The target is a lysozyme inhibitor LprI family protein from Thermomonas sp.

Target sequence: MKTLALLLLLLVAGHAAAGDELRCNPDGSQSEMNMCALDDFAAADKALNVMYRDVMACSAGNPVFVGKLKDAQRQWIRFRDAELAARFPVGPGEDERIVYGSMHPLLFYGEKTRLTRERTLQLRTYIEDVERNTHCDRSLLKEPGNYHAEDR

Starting minibinder: EPDLEAYRAAFRIARQDFRLWYFFSRAAAALEAGDPEAYEEQMRRFRDAYERHGGNARATFEELRR

Modelled complex:
């Protein structure tokens, strides 16, 4: 899973640079705050994956919807990555570490988290019968996720 | 340092709610770009709105997006 692999890569790099003390501290250094943003994205990615799996599971009786949602999710991931590239542009031959300062990981992963949490709330509407356009049979959810992380 | 505390306090608020993150990130980006006056104004507006609405993220968002 990309989120787990990303966290492992960052932990290894952080461990080598700062020993075993570099971790999220929102009252710490910029580097420690940057770790909070990475942790926030890891949690947001997990919440998105849980929501997506629950929507797919409760919608299994409608294979057309399932196929369409799979495609929509692939396109959304591509959109998210393109949006981040537009907000934090790095030109050909440029080095991201030179173009941006020490706040960049915080801003980049904070924005990635924002987009991911927003998508999770969009997917949530397929489970909740708020719009009367759900394809979800909630009786098919054995262990539904916790969808309450953020209030609309 | 007061400025550092304000920065950290705003980060703790904004990281909890995706509607607020945009406004915090604009302020932080201004500081990184070497515009401390824009940073101070944007951070002040963010925090004043948040306090004015008693920490309600949706109400804070609706004010700030205007």
């Amino acid at each position: 899973m990309k989120t787990l692999a990303l966290l492992l890569l960052l932990l290894v790099a952080g461990h080598a640079a700062a020993g075993d003390e570099l971790r999220c501290n929102p009252d710490g250094s910029q580097s420690e705050m940057n770790m909070c943003a990475l942790d926030d994205f890891a949690a947001a990615d997990k919440a998105l994956n849980v929501m997506y799996r629950d929507v797919m599971a409760c919608s299994a009786g409608n294979p057309v919807f399932v196929g369409k949602l799979k495609d929509a999710q692939r396109q959304w991931i591509r959109f998210r990555d393109a949006e981040l590239a537009a907000r934090f542009p790095v030109g050909p031959g440029e080095d991201e570490r030179i173009v941006y300062g020490s706040m960049h990981p915080l801003l980049f992963y904070g924005e990635k988290t924002r987009l991911t949490r927003e998508r999770t709330l969009q997917l949530r509407t397929y489970i909740e019968d708020v719009e009367r356009n759900t394809h979800c049979d909630r009786s098919l959810l054995k262990e539904p996720g916790n969808y309450h992380a953020e209030d609309r | 340092e007061p400025d550092l505390e304000a920065y950290r306090a705003a980060f703790r608020i904004a990281r909890q709610d995706f509607r607020l993150w945009y406004f915090f990130s604009r302020a932080a980006a201004a500081l990184e770009a070497g515009d401390p006056e824009a940073y101070e104004e944007q951070m002040r507006r963010f925090r004043d709105a948040y306090e004015r609405h008693g920490g309600n993220a949706r109400a804070t968002f609706e004010e700030l997006r205007r």

All structures and effects here are computed rather than measured, and come from comparing predicted interfaces.

The first variant puts glutamine in place of the binder's Trp21, and predicted binding is much weaker. In the starting design, this tryptophan in the second helix lies against the target's Leu106, Gly110 and Arg114. Glycine has no side chain, so it leaves room on a helix surface for a broad, flat ring. Glutamine is smaller and polar and probably cannot cover that patch, although the variant yields no reliable bound structure in which to check. The starting design remains the parent, the design on which the next substitution is made.

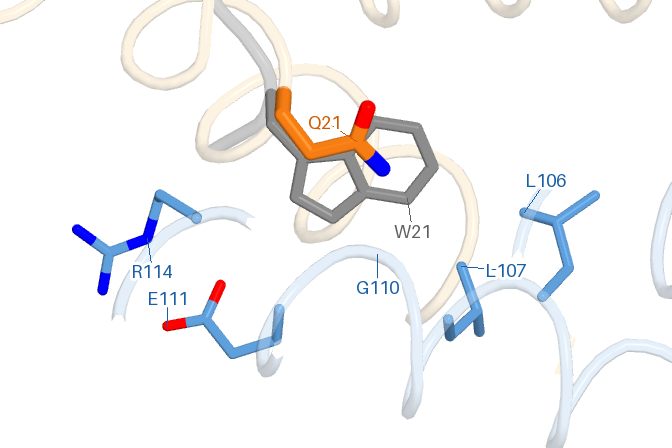
Glutamine in place of Trp21 near the target's Leu106, Gly110 and Arg114, with the old side chain gray, the new one orange and target residues blue. The close-ups each come from a single predicted structure, whose polar contacts are dashed; the text follows the consensus of the predictions, so the two can differ.

With lysine in place of Arg12, in the binder's first helix, predicted affinity increases. The arginine rests against Pro26 in a target loop and forms a salt bridge with the neighboring Asp27. Lysine does the same, since it also offers a hydrocarbon stem ending in a positive charge. That accounts for the substitution being tolerated, but the contacts do not show why it is preferred. Lys12 is carried forward in the new parent.

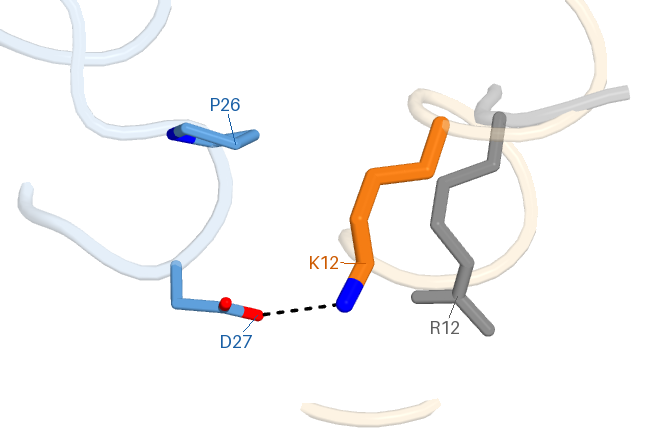
Lysine in place of Arg12, beside the target's Pro26 and Asp27.

The same exchange one helical turn along, lysine in place of Arg15, is strongly disfavored by the calculation. Arg15 lies against the target's Cys36, forms a salt bridge with Asp40, and hydrogen bonds through its backbone to Arg117. The lysine variant cannot be placed on the target with confidence. Positive charge alone is apparently not enough here, and the site may need arginine's longer reach and its flat guanidinium group, which can donate hydrogen bonds in several directions. Arg15 stays.

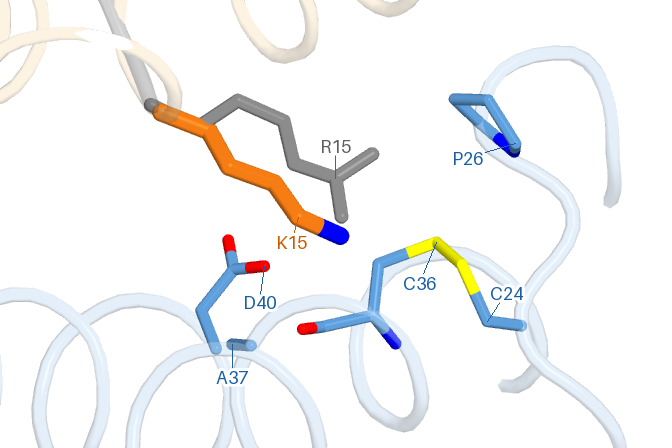
Lysine in place of Arg15, overlaid on the parent's pose near the target's Cys36 and Asp40.

Next comes glutamine in place of the binder's Arg8, for which predicted binding is weaker. The arginine in the first helix lies along the target's Asp27 and Met33 and hydrogen bonds to the backbone of Asp27 and Gly28. Glutamine preserves the packing and the bond to Gly28, but gives up the bond to Asp27, and the binder's Tyr7 also stops packing against the target's Gln30. A shorter, neutral side chain seems to hold this loop less completely, so the parent keeps its arginine.

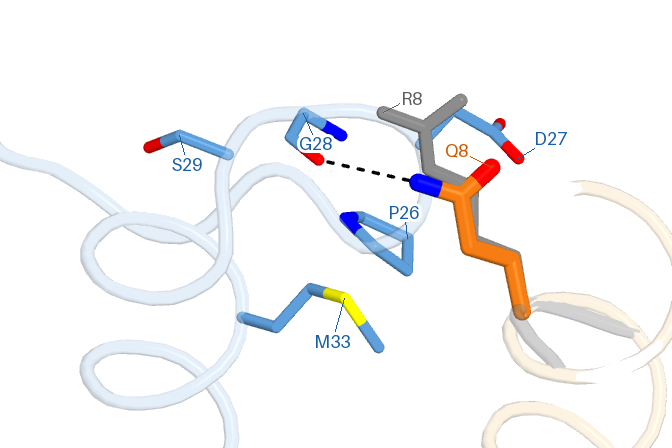
Glutamine in place of Arg8, with the target's Asp27, Gly28 and Met33.

Predicted affinity drops sharply with glutamate in place of the binder's Lys12. No dependable complex emerges, but the parent suggests a simple explanation. Lys12 pairs with the target's Asp27, and glutamate would replace that attraction with repulsion between carboxylates. This fits the earlier result at the position, where both positively charged residues form the salt bridge. Lys12 is retained.

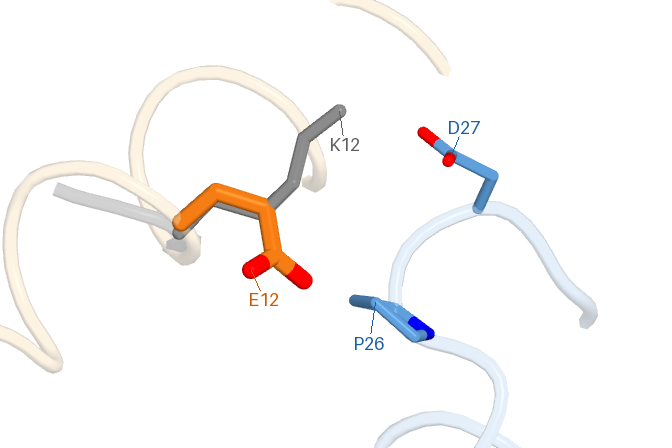
Glutamate in place of Lys12, overlaid on the parent's pose beside the target's Pro26 and Asp27.

A double variant has tyrosine in place of Arg15 and tryptophan in place of Phe18, and the calculation disfavors it heavily. Phe18, in the loop after the binder's first helix, sits against Arg114, Arg117, Glu118 and Leu121 of a target helix. Tryptophan is still aromatic but might be too bulky there, while tyrosine at position 15 cannot make the salt bridge to Asp40. With no trustworthy pose and both changes made together, the loss cannot be assigned to either one. Neither is kept.

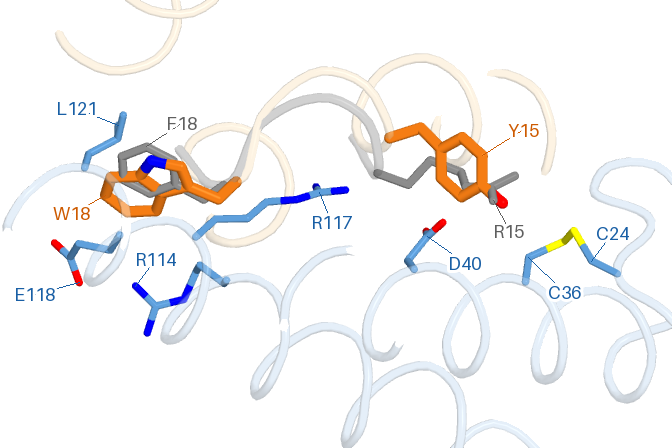
Tyrosine in place of Arg15 and tryptophan in place of Phe18, overlaid on the parent's pose near the target's Asp40, Arg114, Arg117, Glu118 and Leu121.

Aspartate in place of Glu1, together with lysine in place of Trp21, makes predicted binding far weaker. Glu1, at the binder's N-terminus, has no consistent contact with the target. Trp21 covers Leu106, Gly110 and Arg114, and in this parent also hydrogen bonds to the Gly110 backbone. The variant has no well-defined binding mode. Losing the ring is the likelier cause, given the glutamine result, and lysine would also bring a positive charge near Arg114, but this pair does not separate the two substitutions. The parent is unchanged.

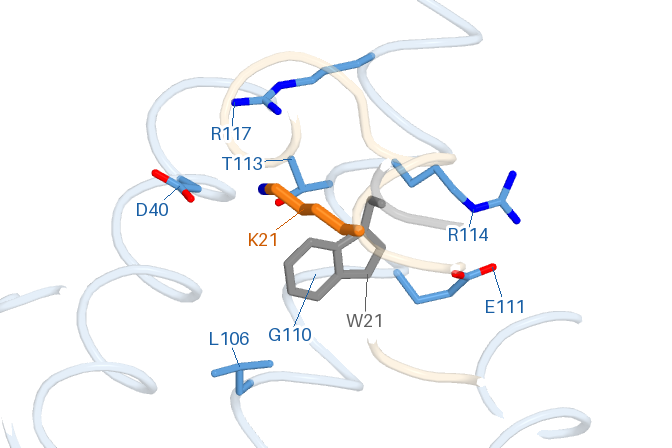
Lysine in place of Trp21, overlaid on the parent's pose near the target's Leu106, Gly110 and Arg114.

For asparagine in place of Trp21 combined with glutamine in place of Arg58, predicted affinity decreases greatly. Asn21 only grazes the target's Gly110, Glu111 and Arg114, and no longer reaches Leu106. Arg58, in the binder's fourth helix, brushes Asp151 and Arg152 at the target's C-terminus, whereas Gln58 makes no lasting contact. The binder shifts as well, losing the backbone hydrogen bond from its Arg15 to Arg117 and the packing of its Glu32 on Gly101. This is consistent with Trp21 helping to seat the binder, though the change at position 58 may contribute. Both substitutions are dropped.

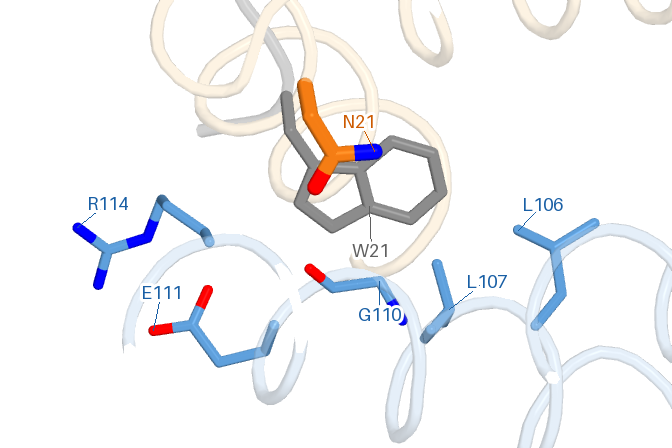
Asparagine in place of Trp21, with the target's Leu106, Gly110, Glu111 and Arg114.

Valine in place of Leu31, in the binder's second helix, is disfavored by the calculation. Both residues pack against the target's Met103, so the visible difference is next door. The binder's Glu32 loses its hydrogen bond to the Gly101 backbone and its packing against Gly101 and Met103. Valine is shorter, branches close to the backbone and is less suited to a helix than leucine, so it may support this edge of the interface less well. Leu31 stays in the parent.

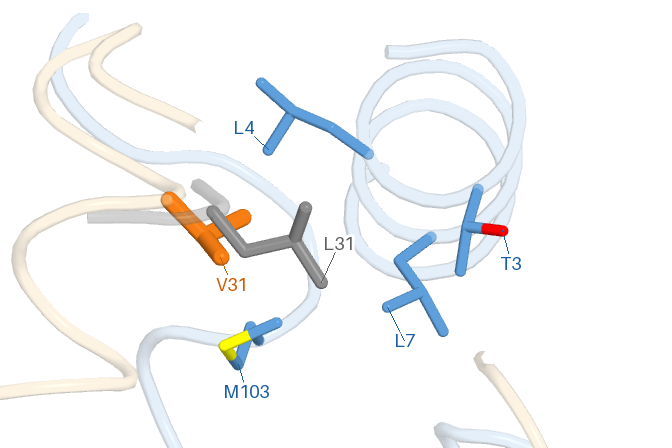
Valine in place of Leu31, next to the target's Met103.

With lysine in place of the binder's Phe18, predicted binding is again much weaker. The phenyl ring lies among the target's Leu121 and the long side chains of Arg114, Arg117 and Glu118, whose stems offer a good deal of nonpolar surface. Lysine holds on to Arg114 alone. The binder's Trp21 picks up packing with Leu107 and a hydrogen bond to Glu111, but these evidently do not compensate. Despite the charged residues around it, this site seems to call for a hydrophobic ring, and Phe18 is retained.

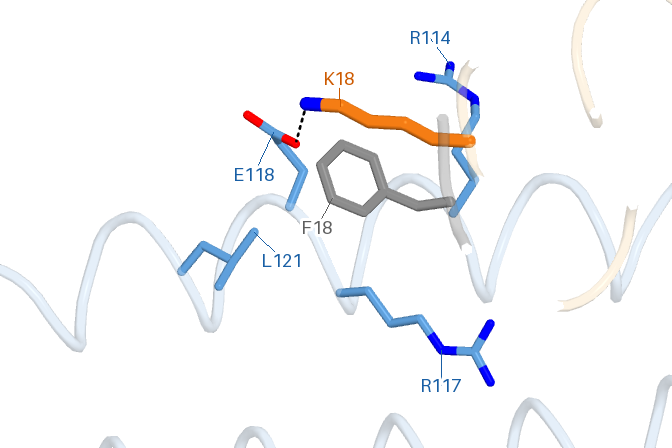
Lysine in place of Phe18, among the target's Arg114, Arg117, Glu118 and Leu121.

The next variant has proline in place of Tyr22 and phenylalanine in place of Leu31, and it is favored by the calculation. The binder's Tyr22 makes only glancing contact with the target's Arg114, while proline packs against it. Position 22 is near the start of the second helix, where proline is often accommodated and can stiffen the backbone. Phe31 packs on Met103 as leucine does, now with a larger aromatic face, a common partner for methionine. The gain comes even though the binder's Glu32 loses a hydrogen bond to the backbone of His104. Either substitution or both could be responsible, and both pass into the new parent.

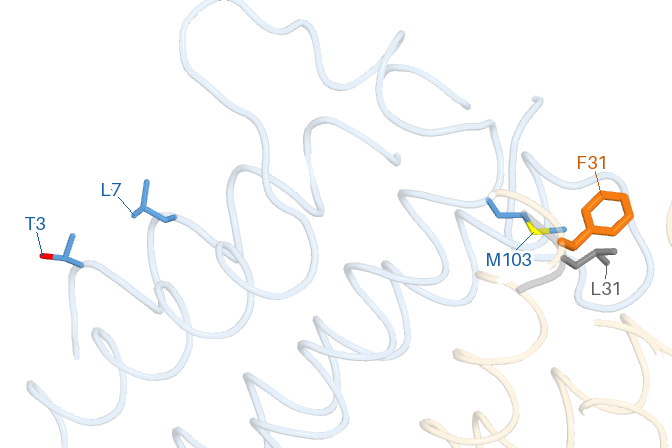
Phenylalanine in place of Leu31, next to the target's Met103.

Valine in place of the binder's Arg15 brings a large decrease in predicted affinity. The backbone hydrogen bond to the target's Arg117 survives, as it does not require a particular side chain. The salt bridge with Asp40 and the packing on Cys36 both disappear, and the binder's Phe11 loses touch with Pro26. Taken with the lysine result, this suggests that arginine's length, shape and charge matter together. The parent keeps Arg15.

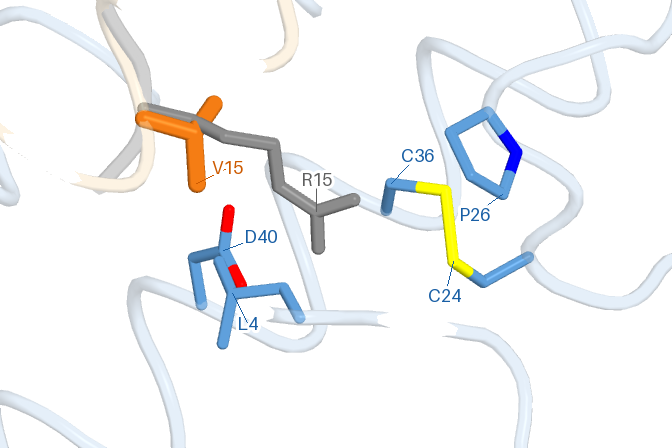
Valine in place of Arg15, with the target's Pro26, Cys36 and Asp40.

Predicted binding is weaker with lysine in place of the binder's Pro22. Proline packs against the target's Arg114, but lysine hardly reaches it, much like the original tyrosine. A compact, rigid residue seems to fit here better than a long one, and lysine's positive charge may be a further drawback beside an arginine. Pro22 stays. The result supports a role for it in the earlier double variant, without showing how much Phe31 adds.

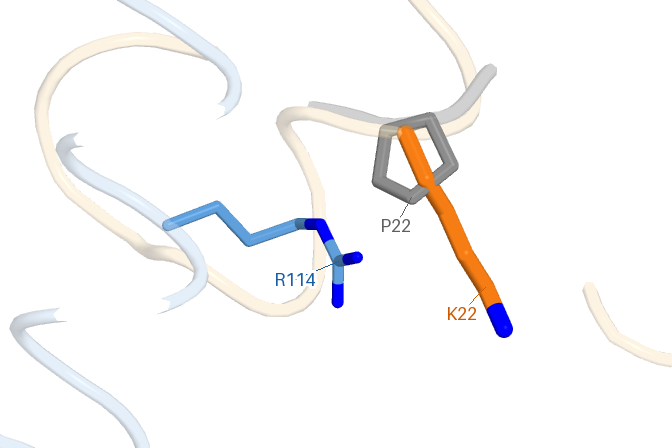
Lysine in place of Pro22, beside the target's Arg114.

When the binder has leucine in place of Pro2, predicted affinity increases. Proline, in the N-terminal tail, has no regular contact with the target, and leucine just brushes Met103. It may add a little nonpolar cover to a methionine already contacted by the binder's Tyr7 and Phe31. The contact is faint, however, and the binder's Glu32 loses its hydrogen bond to the Gly101 backbone, so the contacts do not fully explain the gain. Leu2 joins the parent.

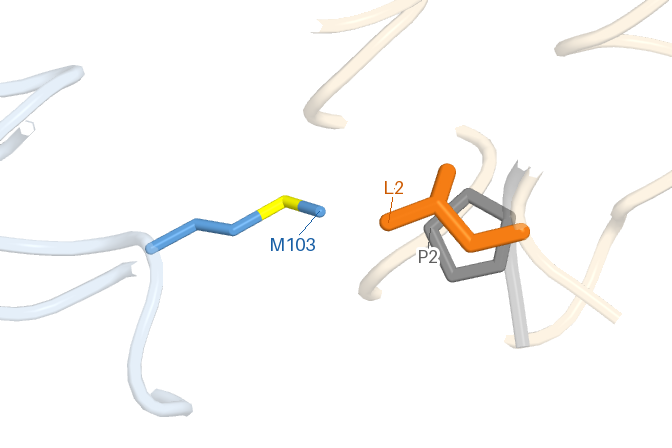
Leucine in place of Pro2, near the target's Met103.

Tyrosine in place of Phe11, along with asparagine in place of Arg15, is strongly disfavored by the calculation. Phe11, in the binder's first helix, fits into a nonpolar patch made by the target's Pro26, Met33, Cys36 and Leu106, where an added hydroxyl could be hard to accommodate. Asparagine is short and neutral and cannot reproduce the salt bridge to Asp40. The prediction settles on no convincing complex. Since replacing Arg15 alone is already very costly, this variant says little about Tyr11 itself, and neither change is adopted.

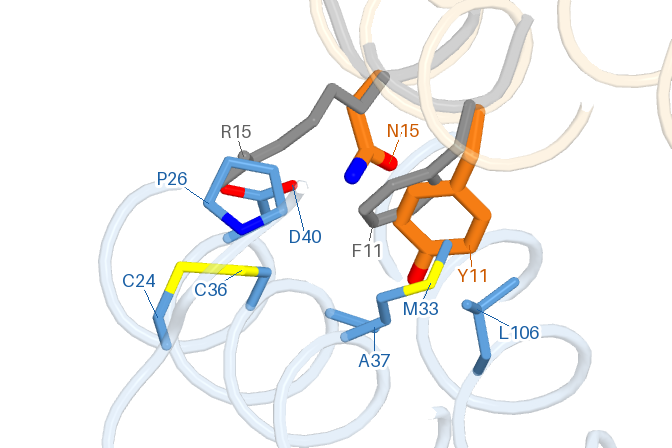
Tyrosine in place of Phe11 and asparagine in place of Arg15, overlaid on the parent's pose near the target's Pro26, Met33, Cys36, Asp40 and Leu106.

Asparagine in place of the binder's Arg8 leaves predicted binding far weaker, and the bound arrangement is uncertain. Arginine spans the target's Met33 and the backbone of Asp27 and Gly28, and glutamine kept part of that arrangement. Asparagine has the same amide as glutamine on a stem one carbon shorter, and may simply fall short of the loop. The trend points to reach as an important property here, so Arg8 remains.

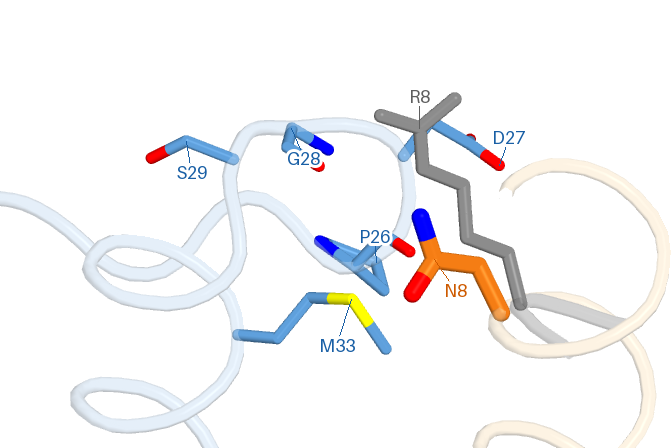
Asparagine in place of Arg8, overlaid on the parent's pose near the target's Asp27, Gly28 and Met33.

With valine in place of the binder's Trp21, predicted affinity decreases steeply. Valine still sits on the target's Gly110 but misses Leu106 and Arg114. The loss spreads across the interface: the binder's Tyr7 stops packing on Gln30, and the hydrogen bonds from the Arg15 backbone to Arg117 and from Glu32 to the Met103 backbone are gone. Being hydrophobic is apparently insufficient, and every replacement tried here lacks the broad surface of the indole ring. Trp21 is kept.

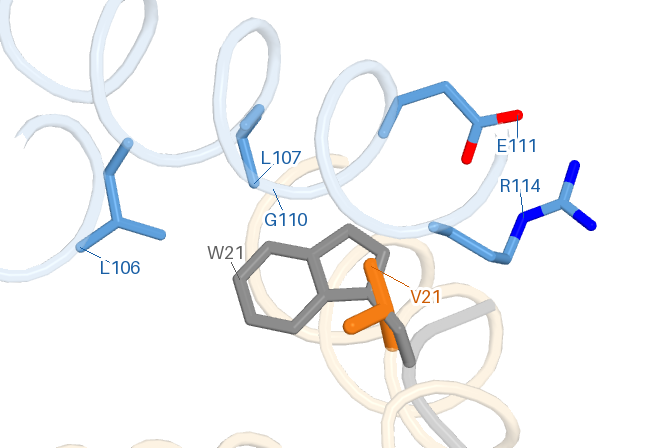
Valine in place of Trp21, with the target's Leu106, Gly110 and Arg114.

The best design overall therefore carries Leu2, Lys12, Pro22 and Phe31. Its interface is predicted with confidence, and its predicted binding is much stronger than that of the starting design.

Final sequence: ELDLEAYRAAFKIARQDFRLWPFFSRAAAAFEAGDPEAYEEQMRRFRDAYERHGGNARATFEELRR

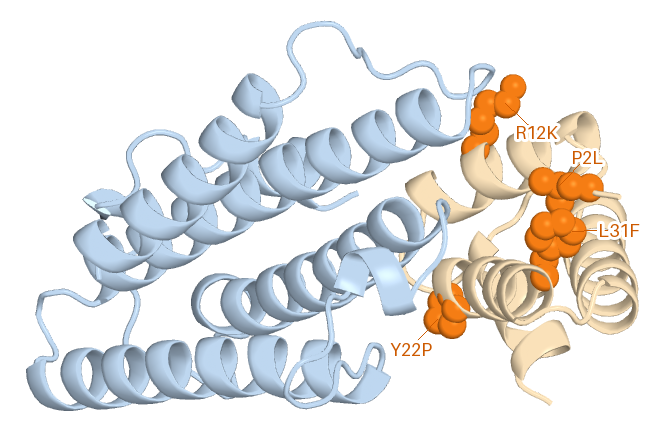
The final complex, with the target pale blue, the binder pale orange and the side chains that differ from the start shown as orange spheres.

For this target, the predictions favor a binder that lays aromatic rings across the helical surface. Trp21 covers the target's Leu106, Gly110 and Arg114, and Phe18 sits between Arg114, Arg117, Glu118 and Leu121. The binder's Phe11 fills the patch around Met33 and Cys36, though it is never varied alone. Beside these rings, the calculation favors long, positively charged side chains: arginine at binder position 15 for Asp40, arginine at 8 for the backbone of Asp27 and Gly28, and lysine, ahead of arginine, at 12 for the Asp27 carboxylate.

Toward the edges, the predictions favor proline at binder position 22 against Arg114, and sizeable nonpolar residues near Met103, with leucine at 2 and leucine or phenylalanine at 31. They argue against small or polar replacements for Trp21, lysine at 18 or 22, valine at 31, a negative charge facing Asp27, and shorter side chains at 8 or 15, including the seemingly conservative lysine at 15.